Biochemist: The target is a BLUF domain-containing protein from Sphingobium: MIRKPMVYALLYVSQSNLDGPGGLGAVKDMVAAARLRNASLGVTGALIFAESHFVQVLEGSREAVDELMRSIERDARHRDVRIVREGAVAARRFSGWSLAYAGPPALLGTLLLPDREQDGEWADRLIATMIRFAAAA

The starting binder is a nanobody: QVQLQESGGGLVQAGGSLRLSCKASGIILSRYLSTWYRQAPGKERELVALILNEDFIRTVDSVKGRFTISRDNVQNTVYLEMNNLKPEDTAVYYCNAFNQRTGEEYWGQGTQVTVSS

A model of the two together, with the target as the first chain:
């Protein structure tokens, strides 16, 4: 039996190197380019820029996501990239790729602060929040 | 014993206005991401507007400028002010409260909005 293709998804968190007055502007320039590139690769998802951290979900073919992650891991705009979740998902959860949030980390509350999570529930809450923000972005 | 109770729906002519209310008991709404969703017959449920606090409020493009979400923390109630209503706004409207820290999520039972042409 041949299984139908699945969507590959990946969630990472990283530390931002974009502190100071030009950080938001640099992020907006990056986002403009990323929207075009990710659309051409069939990649959906969302990016959060919370000043000190980036959070991103990518959804697409395994090949497209892997290619993007190689570029992301080399990107000097951040460091300490940590993959929190990856694997096949049944369906896309994002309709496109967008900057879902850019602003103070305080508005995200404890969402970006690590705590003890049962069976990855922290990652689930983060993704659920990103889906909501992206739907209204 | 958490309860979200929607009210304010009904039948209105195109161009009219309604205000939906979602009163919460058993939780403090200011600690939750409050969202209005809607679902038209035969369609998937879709997000309409959300409020986290007075500095973070969003509405989807199809209703931007016509719908306004707000919250009254004293009355523990979230509102959806709907103006210049169109027939395509006809749907059941649902209130949702989601706690980003704990994952707790609550839904109201929905209130019908019908916009006649």
């Amino acid at each position: 039996m041949i299984r139908k293709p699945m969507v590959y998804a990946l969630l990472y968190v990283s530390q931002s190197n974009l502190d100071g007055p030009g950080g938001l502007g640099a992020v907006k320039d990056m986002v403009a380019a990323a929207r075009l590139r990710n659309a051409s690769l069939g990649v959906t998802g969302a990016l959060i820029f919370a000043e000190s951290h980036f959070v991103q979900v990518l959804e697409g073919s395994r090949e497209a996501v892997d290619e993007l992650m190689r570029s992301i891991e080399r990107d000097a705009r951040h460091r300490d990239v940590r993959i929190v979740r990856e694997g096949a998902v049944a369906a896309r959860r994002f309709s496109g790729w967008s900057l879902a949030y850019a602003g103070p980390p305080a508005l995200l509350g404890t969402l970006l602060l690590p705590d003890r999570e049962q069976d990855g529930e922290w990652a689930d809450r983060l993704i659920a929040t990103m889906i909501r923000f992206a739907a209204a972005a | 014993q958490v309860q979200l109770q929607e009210s304010g729906g009904g039948l209105v002519q195109a161009g009219g206005s309604l205000r939906l209310s979602c009163k919460a008991s058993g939780i403090i709404l200011s600690r939750y991401l409050s969202t209005w969703y809607r679902q038209a017959p035969g369609k998937e449920r879709e997000l309409v507007a959300l409020i986290l606090n007075e500095d973070f409020i969003r509405t989807v493009d199809s209703v931007k400028g016509r719908f306004t979400i707000s919250r009254d923390n004293v009355q523990n109630t979230v509102y959806l002010e709907m103006n210049n209503l169109k027939p395509e706004d006809t749907a059941v409207y649902y209130c949702n409260a989601f706690n980003q820290r704990t994952g707790e999520e609550y839904w109201g039972q929905g209130t019908q909005v019908t916009v006649s042409s």

How does it sit?

Structural biologist: All structures and binding effects here are computed estimates, untested by experiment. Numbering is sequential along each chain, without an antibody scheme.

The nanobody covers a mostly helical patch. Its Leu33 in CDR1 and Leu50 in CDR2 rest against target Arg132 and Phe133, while framework Leu47 meets target Arg132, Ala135 and Ala136. In CDR2, Phe56 lies against target Tyr101, Leu107 and Phe133, and Arg58 hydrogen-bonds to the target's Ala100 backbone. CDR3 reaches target Thr110 and the helix from Arg125 to Arg132, where binder Glu105 forms a salt bridge.

Biochemist: With that baseline, what about changing binder Arg58 to Gln, Phe98 to Ile and Asn99 to Gln?

Structural biologist: This mutant is expected to reduce affinity sharply. It has no reliable pose, so explanations are inferences. Gln58 may fall short of the target's Ala100 backbone, and Ile98 lacks the ring that covers target Ala128 and Arg132. Binder Asn99 only grazes the target.

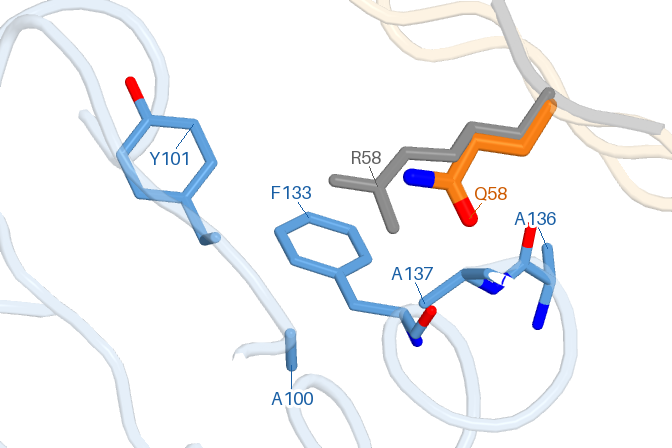
Arg58 to Gln on the baseline pose near target Ala100 and Ala136, with the old side chain gray, the new orange and target residues blue. Only one of the repeated predictions is pictured each time, with dashes for its possible hydrogen bonds; the text counts only contacts that most of the models share.

Biochemist: And Leu50 to Gln with Gly103 to Ile?

Structural biologist: They are expected to hurt badly, and no clear pose emerges. Gln50 would put a polar amide against target Phe133 and Ala136, where leucine probably suits better. Ile103 adds bulk to CDR3 near target Arg125.

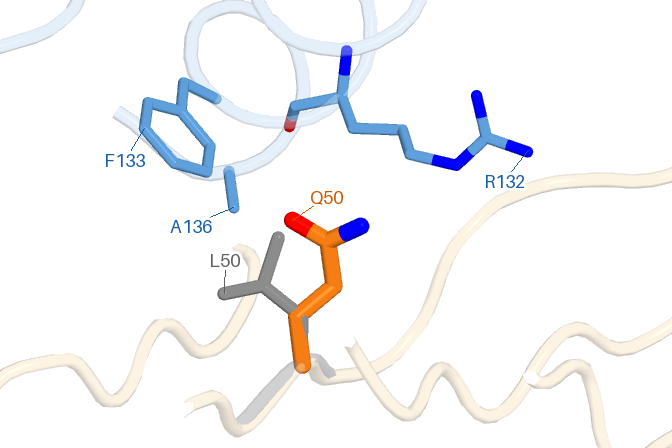
Leu50 to Gln on the baseline pose, beside target Arg132, Phe133 and Ala136.

Biochemist: Leu33 to Asp and Leu52 to Lys?

Structural biologist: The modelled interface deteriorates severely, leaving the placement uncertain. Burying Asp33 against target Phe133 probably costs more than nearby Arg132 repays. Lys52 adds another charge where CDR2 brushes target Leu107.

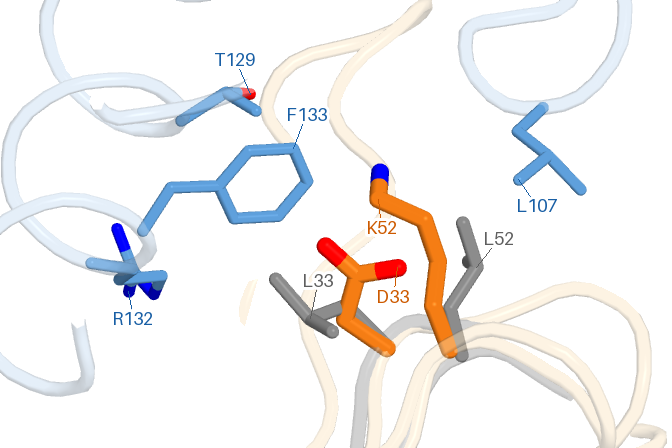
Leu33 to Asp and Leu52 to Lys on the baseline pose, near target Leu107, Arg132 and Phe133.

Biochemist: What about Phe56 to Ile and Arg58 to Thr, both in CDR2?

Structural biologist: That is expected to reduce affinity greatly. No dependable pose remains, but the smaller side chains would plausibly lose both the aromatic packing against target Tyr101 and Phe133 and the bond to Ala100.

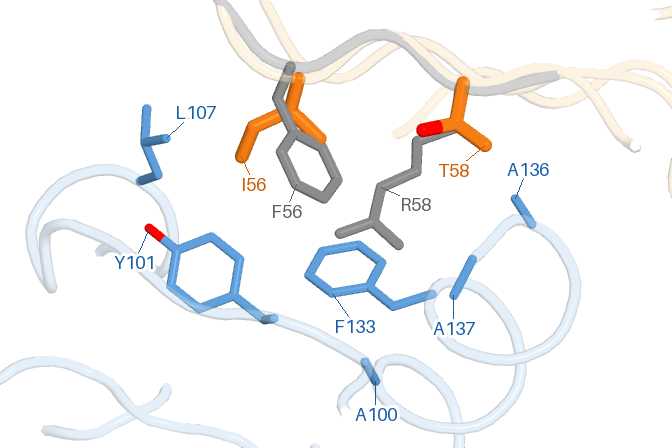
Phe56 to Ile and Arg58 to Thr on the baseline pose, near target Ala100, Tyr101 and Phe133.

Biochemist: Leu33 to Ser with Thr102 to Leu?

Structural biologist: The pair is expected to hurt considerably, with no settled pose. Serine is probably too small and polar to cover target Arg132 and Phe133. Thr102 in CDR3 hardly meets target Arg125, though its replacement could also matter.

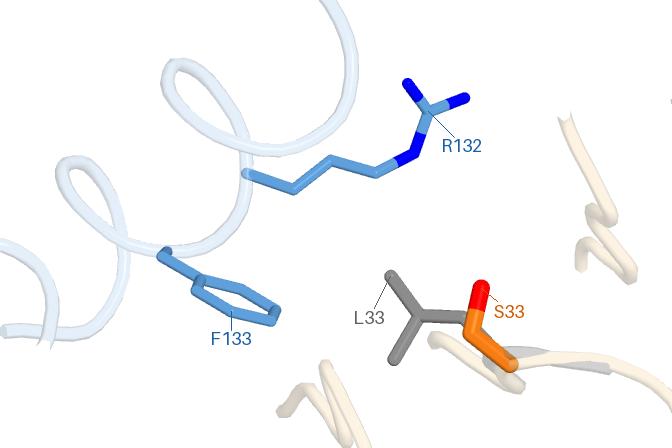
Leu33 to Ser on the baseline pose, beside target Arg132 and Phe133.

Biochemist: Arg58 to Phe and Phe98 to Tyr?

Structural biologist: Here the modelled interface deteriorates sharply, and the new contacts are uncertain. Phenylalanine's side chain cannot hydrogen-bond to target Ala100, which seems a likelier cause than the hydroxyl added at binder position 98.

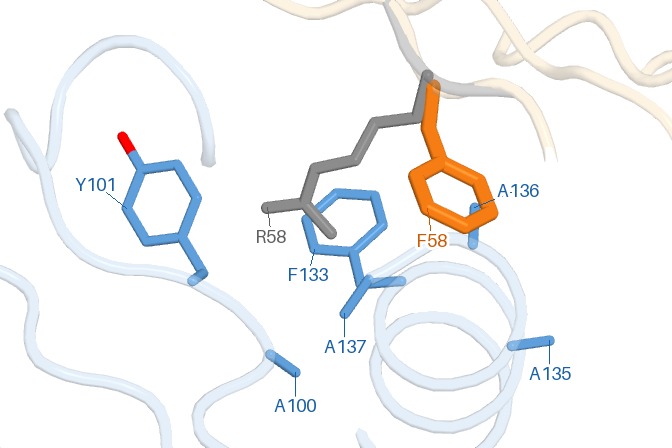
Arg58 to Phe on the baseline pose, near target Ala100 and Ala136.

Biochemist: Ser34 to Met, Phe98 to Tyr and Gly103 to Phe?

Structural biologist: Together they are expected to hurt badly, leaving no trustworthy pose. Ser34 in CDR1 has no steady target contact and Gly103 only skims target Arg125, so contacts explain little. The added bulk might distort the binder's loops.

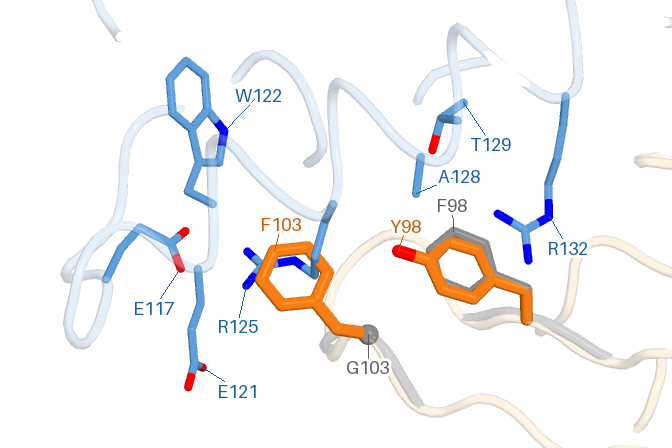
Phe98 to Tyr and Gly103 to Phe on the baseline pose, near target Arg125, Ala128 and Arg132.

Biochemist: Gln100 to Tyr and Arg101 to His, in CDR3?

Structural biologist: This mutant is expected to enhance affinity and becomes the baseline. Tyr100 keeps glutamine's contact with target Thr129, adds packing against Leu108 and Leu111, and hydrogen-bonds to the Leu107 backbone. Binder His101 still touches target Thr110, now with a hydrogen bond, and also meets Gly109. Both positions keep their backbone bonds to target Arg125. Fuller coverage of this leucine-rich stretch may explain the gain, though neither change is isolated.

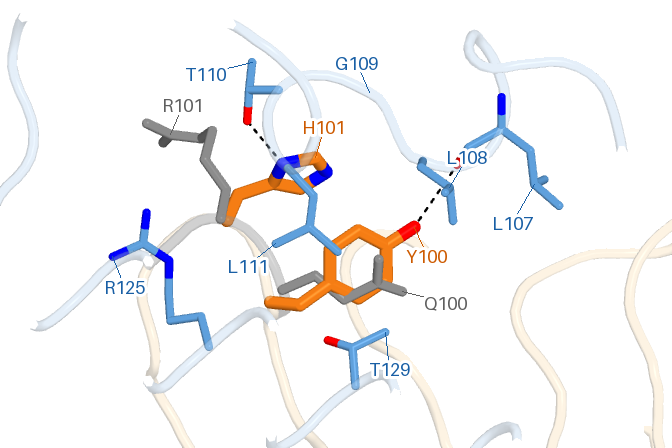
Gln100 to Tyr and Arg101 to His, with target Leu107 through Leu111, Arg125 and Thr129.

Biochemist: From there, Leu52 to Tyr, Phe98 to Tyr and Tyr100 to Met?

Structural biologist: The modelled interface improves, and all three changes join the baseline. Tyr52 keeps the contact with target Leu107, and Tyr98 those with target Ala128 and Arg132. Met100 gives up tyrosine's hydrogen bonds and leucine contacts, retaining target Thr129 and reaching Phe133, while binder His101 stops packing against target Thr110. A flexible, nonpolar methionine may fit well beside Phe133, but the credit cannot be divided.

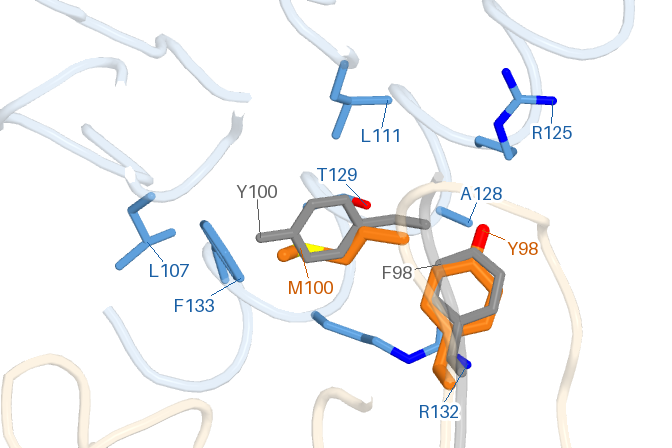
Tyr100 to Met and Phe98 to Tyr, with target Ala128, Thr129, Arg132 and Phe133.

Biochemist: Arg58 to Gly, Tyr98 to Asp and Gly103 to Ser?

Structural biologist: These are expected to reduce affinity steeply, with no convincing pose. In this baseline Arg58 bonds to the backbones of target Ala100 and Phe133, which glycine has no side chain to reach. Asp98 also removes the ring over target Ala128 and Arg132. Ser103 would be peripheral.

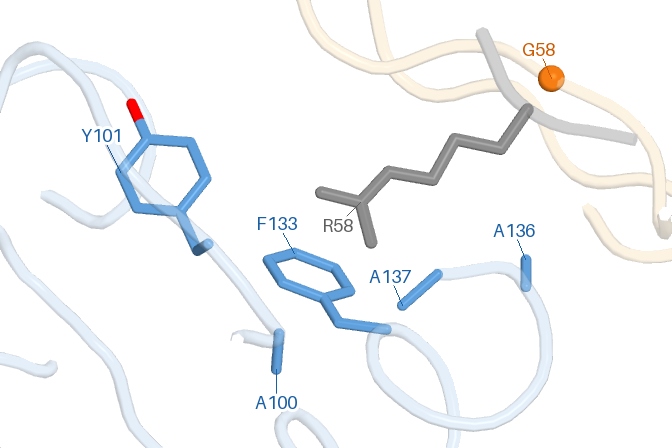
Arg58 to Gly on the baseline pose, near target Ala100, Phe133 and Ala136.

Biochemist: Tyr52 to Leu, Arg58 to Lys and Tyr98 to Trp?

Structural biologist: The combination is expected to hurt greatly, and its pose is unresolved. Lys58 keeps the charge but lacks arginine's forked hydrogen-bonding group. Leu52 restores an earlier partner of target Leu107, and Trp98 enlarges the ring beside target Arg132; either could contribute.

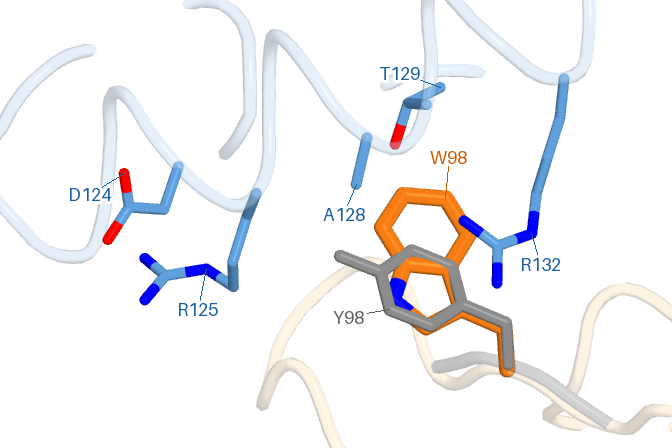
Tyr98 to Trp on the baseline pose, near target Ala128 and Arg132.

Biochemist: Tyr98 to Trp with His101 to Glu?

Structural biologist: Predicted affinity is essentially unchanged, so the baseline stays. Trp98 keeps tyrosine's contacts and adds target Arg125. Glu101 trades target Gly109 for packing and a hydrogen bond at Thr110, and its backbone bonds to target Arg116 as well as Arg125. Tryptophan thus seems tolerable, pointing to Lys58 or Leu52 in the previous mutant, unless Glu101 masks a cost.

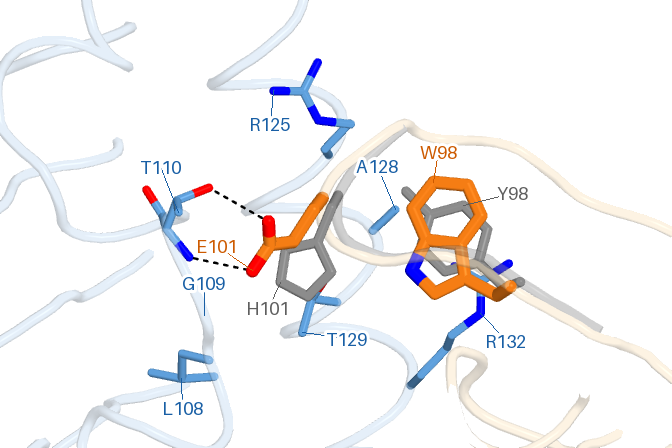
Tyr98 to Trp and His101 to Glu, with target Thr110, Arg125 and Arg132.

Biochemist: Leu33 to Ile and His101 to Trp?

Structural biologist: The modelled interface deteriorates markedly. Ile33 loses target Arg132 and Phe133 and merely grazes Thr129. Trp101 lies against target Thr110 and Leu111 instead of Gly109, while binder Met100 shifts from target Phe133 to Leu111. The new contacts apparently cannot replace those around Phe133.

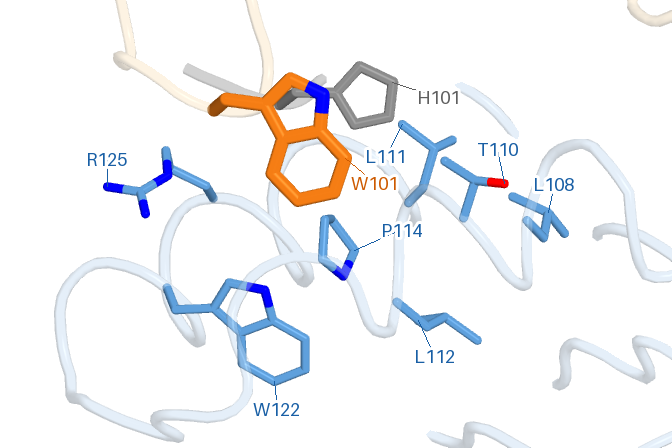
His101 to Trp, with target Thr110, Leu111 and Arg125.

Biochemist: Met100 to Asn and Glu105 to Asp?

Structural biologist: This pair is expected to reduce affinity strongly, and the binder cannot be placed reliably. Asn100 would bring a polar group toward target Phe133, and the shorter Asp105 may miss the salt bridge with target Arg132.

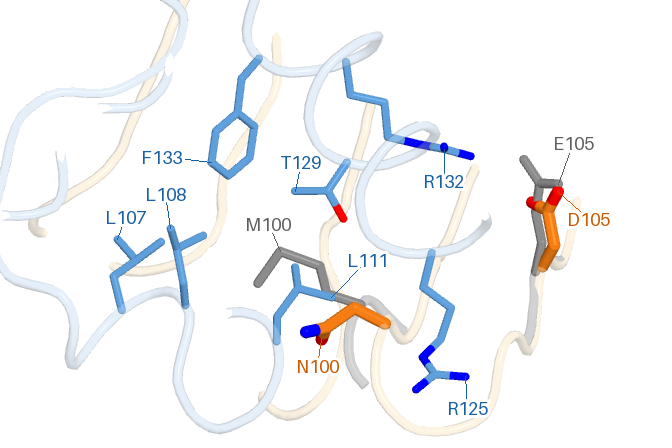
Met100 to Asn and Glu105 to Asp on the baseline pose, near target Thr129, Arg132 and Phe133.

Biochemist: Leu33 to Trp and Arg58 to Lys?

Structural biologist: They are expected to hurt severely, again without a clear pose. Tryptophan may crowd target Arg132 and Phe133, and lysine probably cannot bridge the backbone sites that arginine holds.

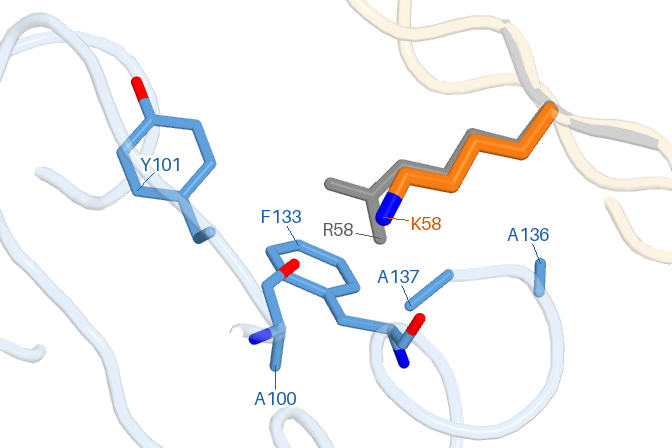
Arg58 to Lys on the baseline pose, near target Ala100 and Phe133.

Biochemist: Leu50 to Ile and Arg58 to Leu?

Structural biologist: The modelled interface deteriorates greatly. Ile50 still meets target Arg132, and Leu58 touches target Phe133 and Ala136, but arginine's hydrogen bonds disappear. Binder Leu33 also loses target Arg132, and Met100 slips from target Phe133 to Leu111. Nonpolar contact seems a poor substitute for those bonds.

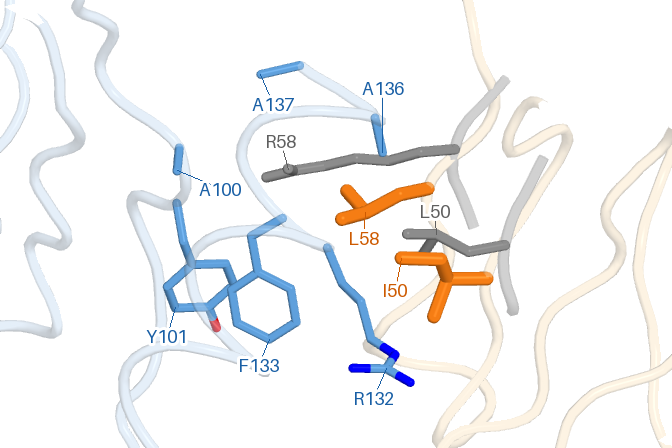
Leu50 to Ile and Arg58 to Leu, with target Ala100, Arg132, Phe133 and Ala136.

Biochemist: Which design comes out best overall?

Structural biologist: The one carrying Leu52 to Tyr, Phe98 to Tyr, Gln100 to Met and Arg101 to His, which together are expected to enhance affinity greatly over the start: QVQLQESGGGLVQAGGSLRLSCKASGIILSRYLSTWYRQAPGKERELVALIYNEDFIRTVDSVKGRFTISRDNVQNTVYLEMNNLKPEDTAVYYCNAYNMHTGEEYWGQGTQVTVSS

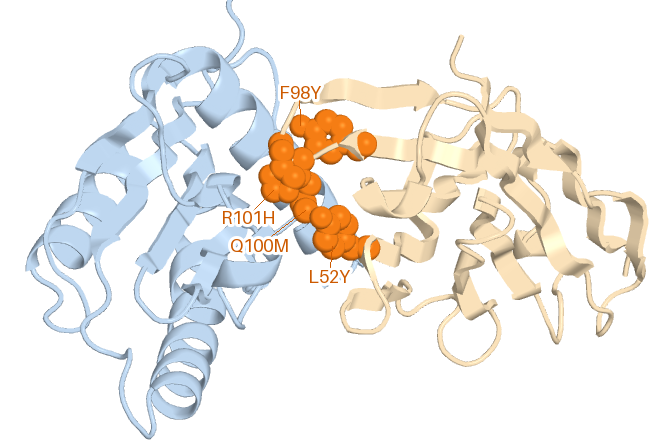
The final complex, with the target pale blue, the binder pale orange and side chains that differ from the start as orange spheres.

Biochemist: What does this target want from a binder?

Structural biologist: The predictions favor snug, largely nonpolar packing around target Arg132 and Phe133. On the binder, that means leucines at 33 and 50, aromatic rings at 56 and 98, and methionine at 100, with Tyr52 covering target Leu107 and framework Leu47 and Val60 covering target Ala135 and Ala136.

They also favor long polar anchors: binder Arg58 bonding to the target backbone, and Glu105 pairing with target Arg132. Binder position 101 seems more permissive, perhaps because it holds target Arg125 through its backbone.

They argue against replacing Arg58, even with lysine, reshaping Leu33, putting small polar or charged groups into the nonpolar patch, and adding bulk at Gly103. Every mutant combines changes, so each of these preferences remains an inference.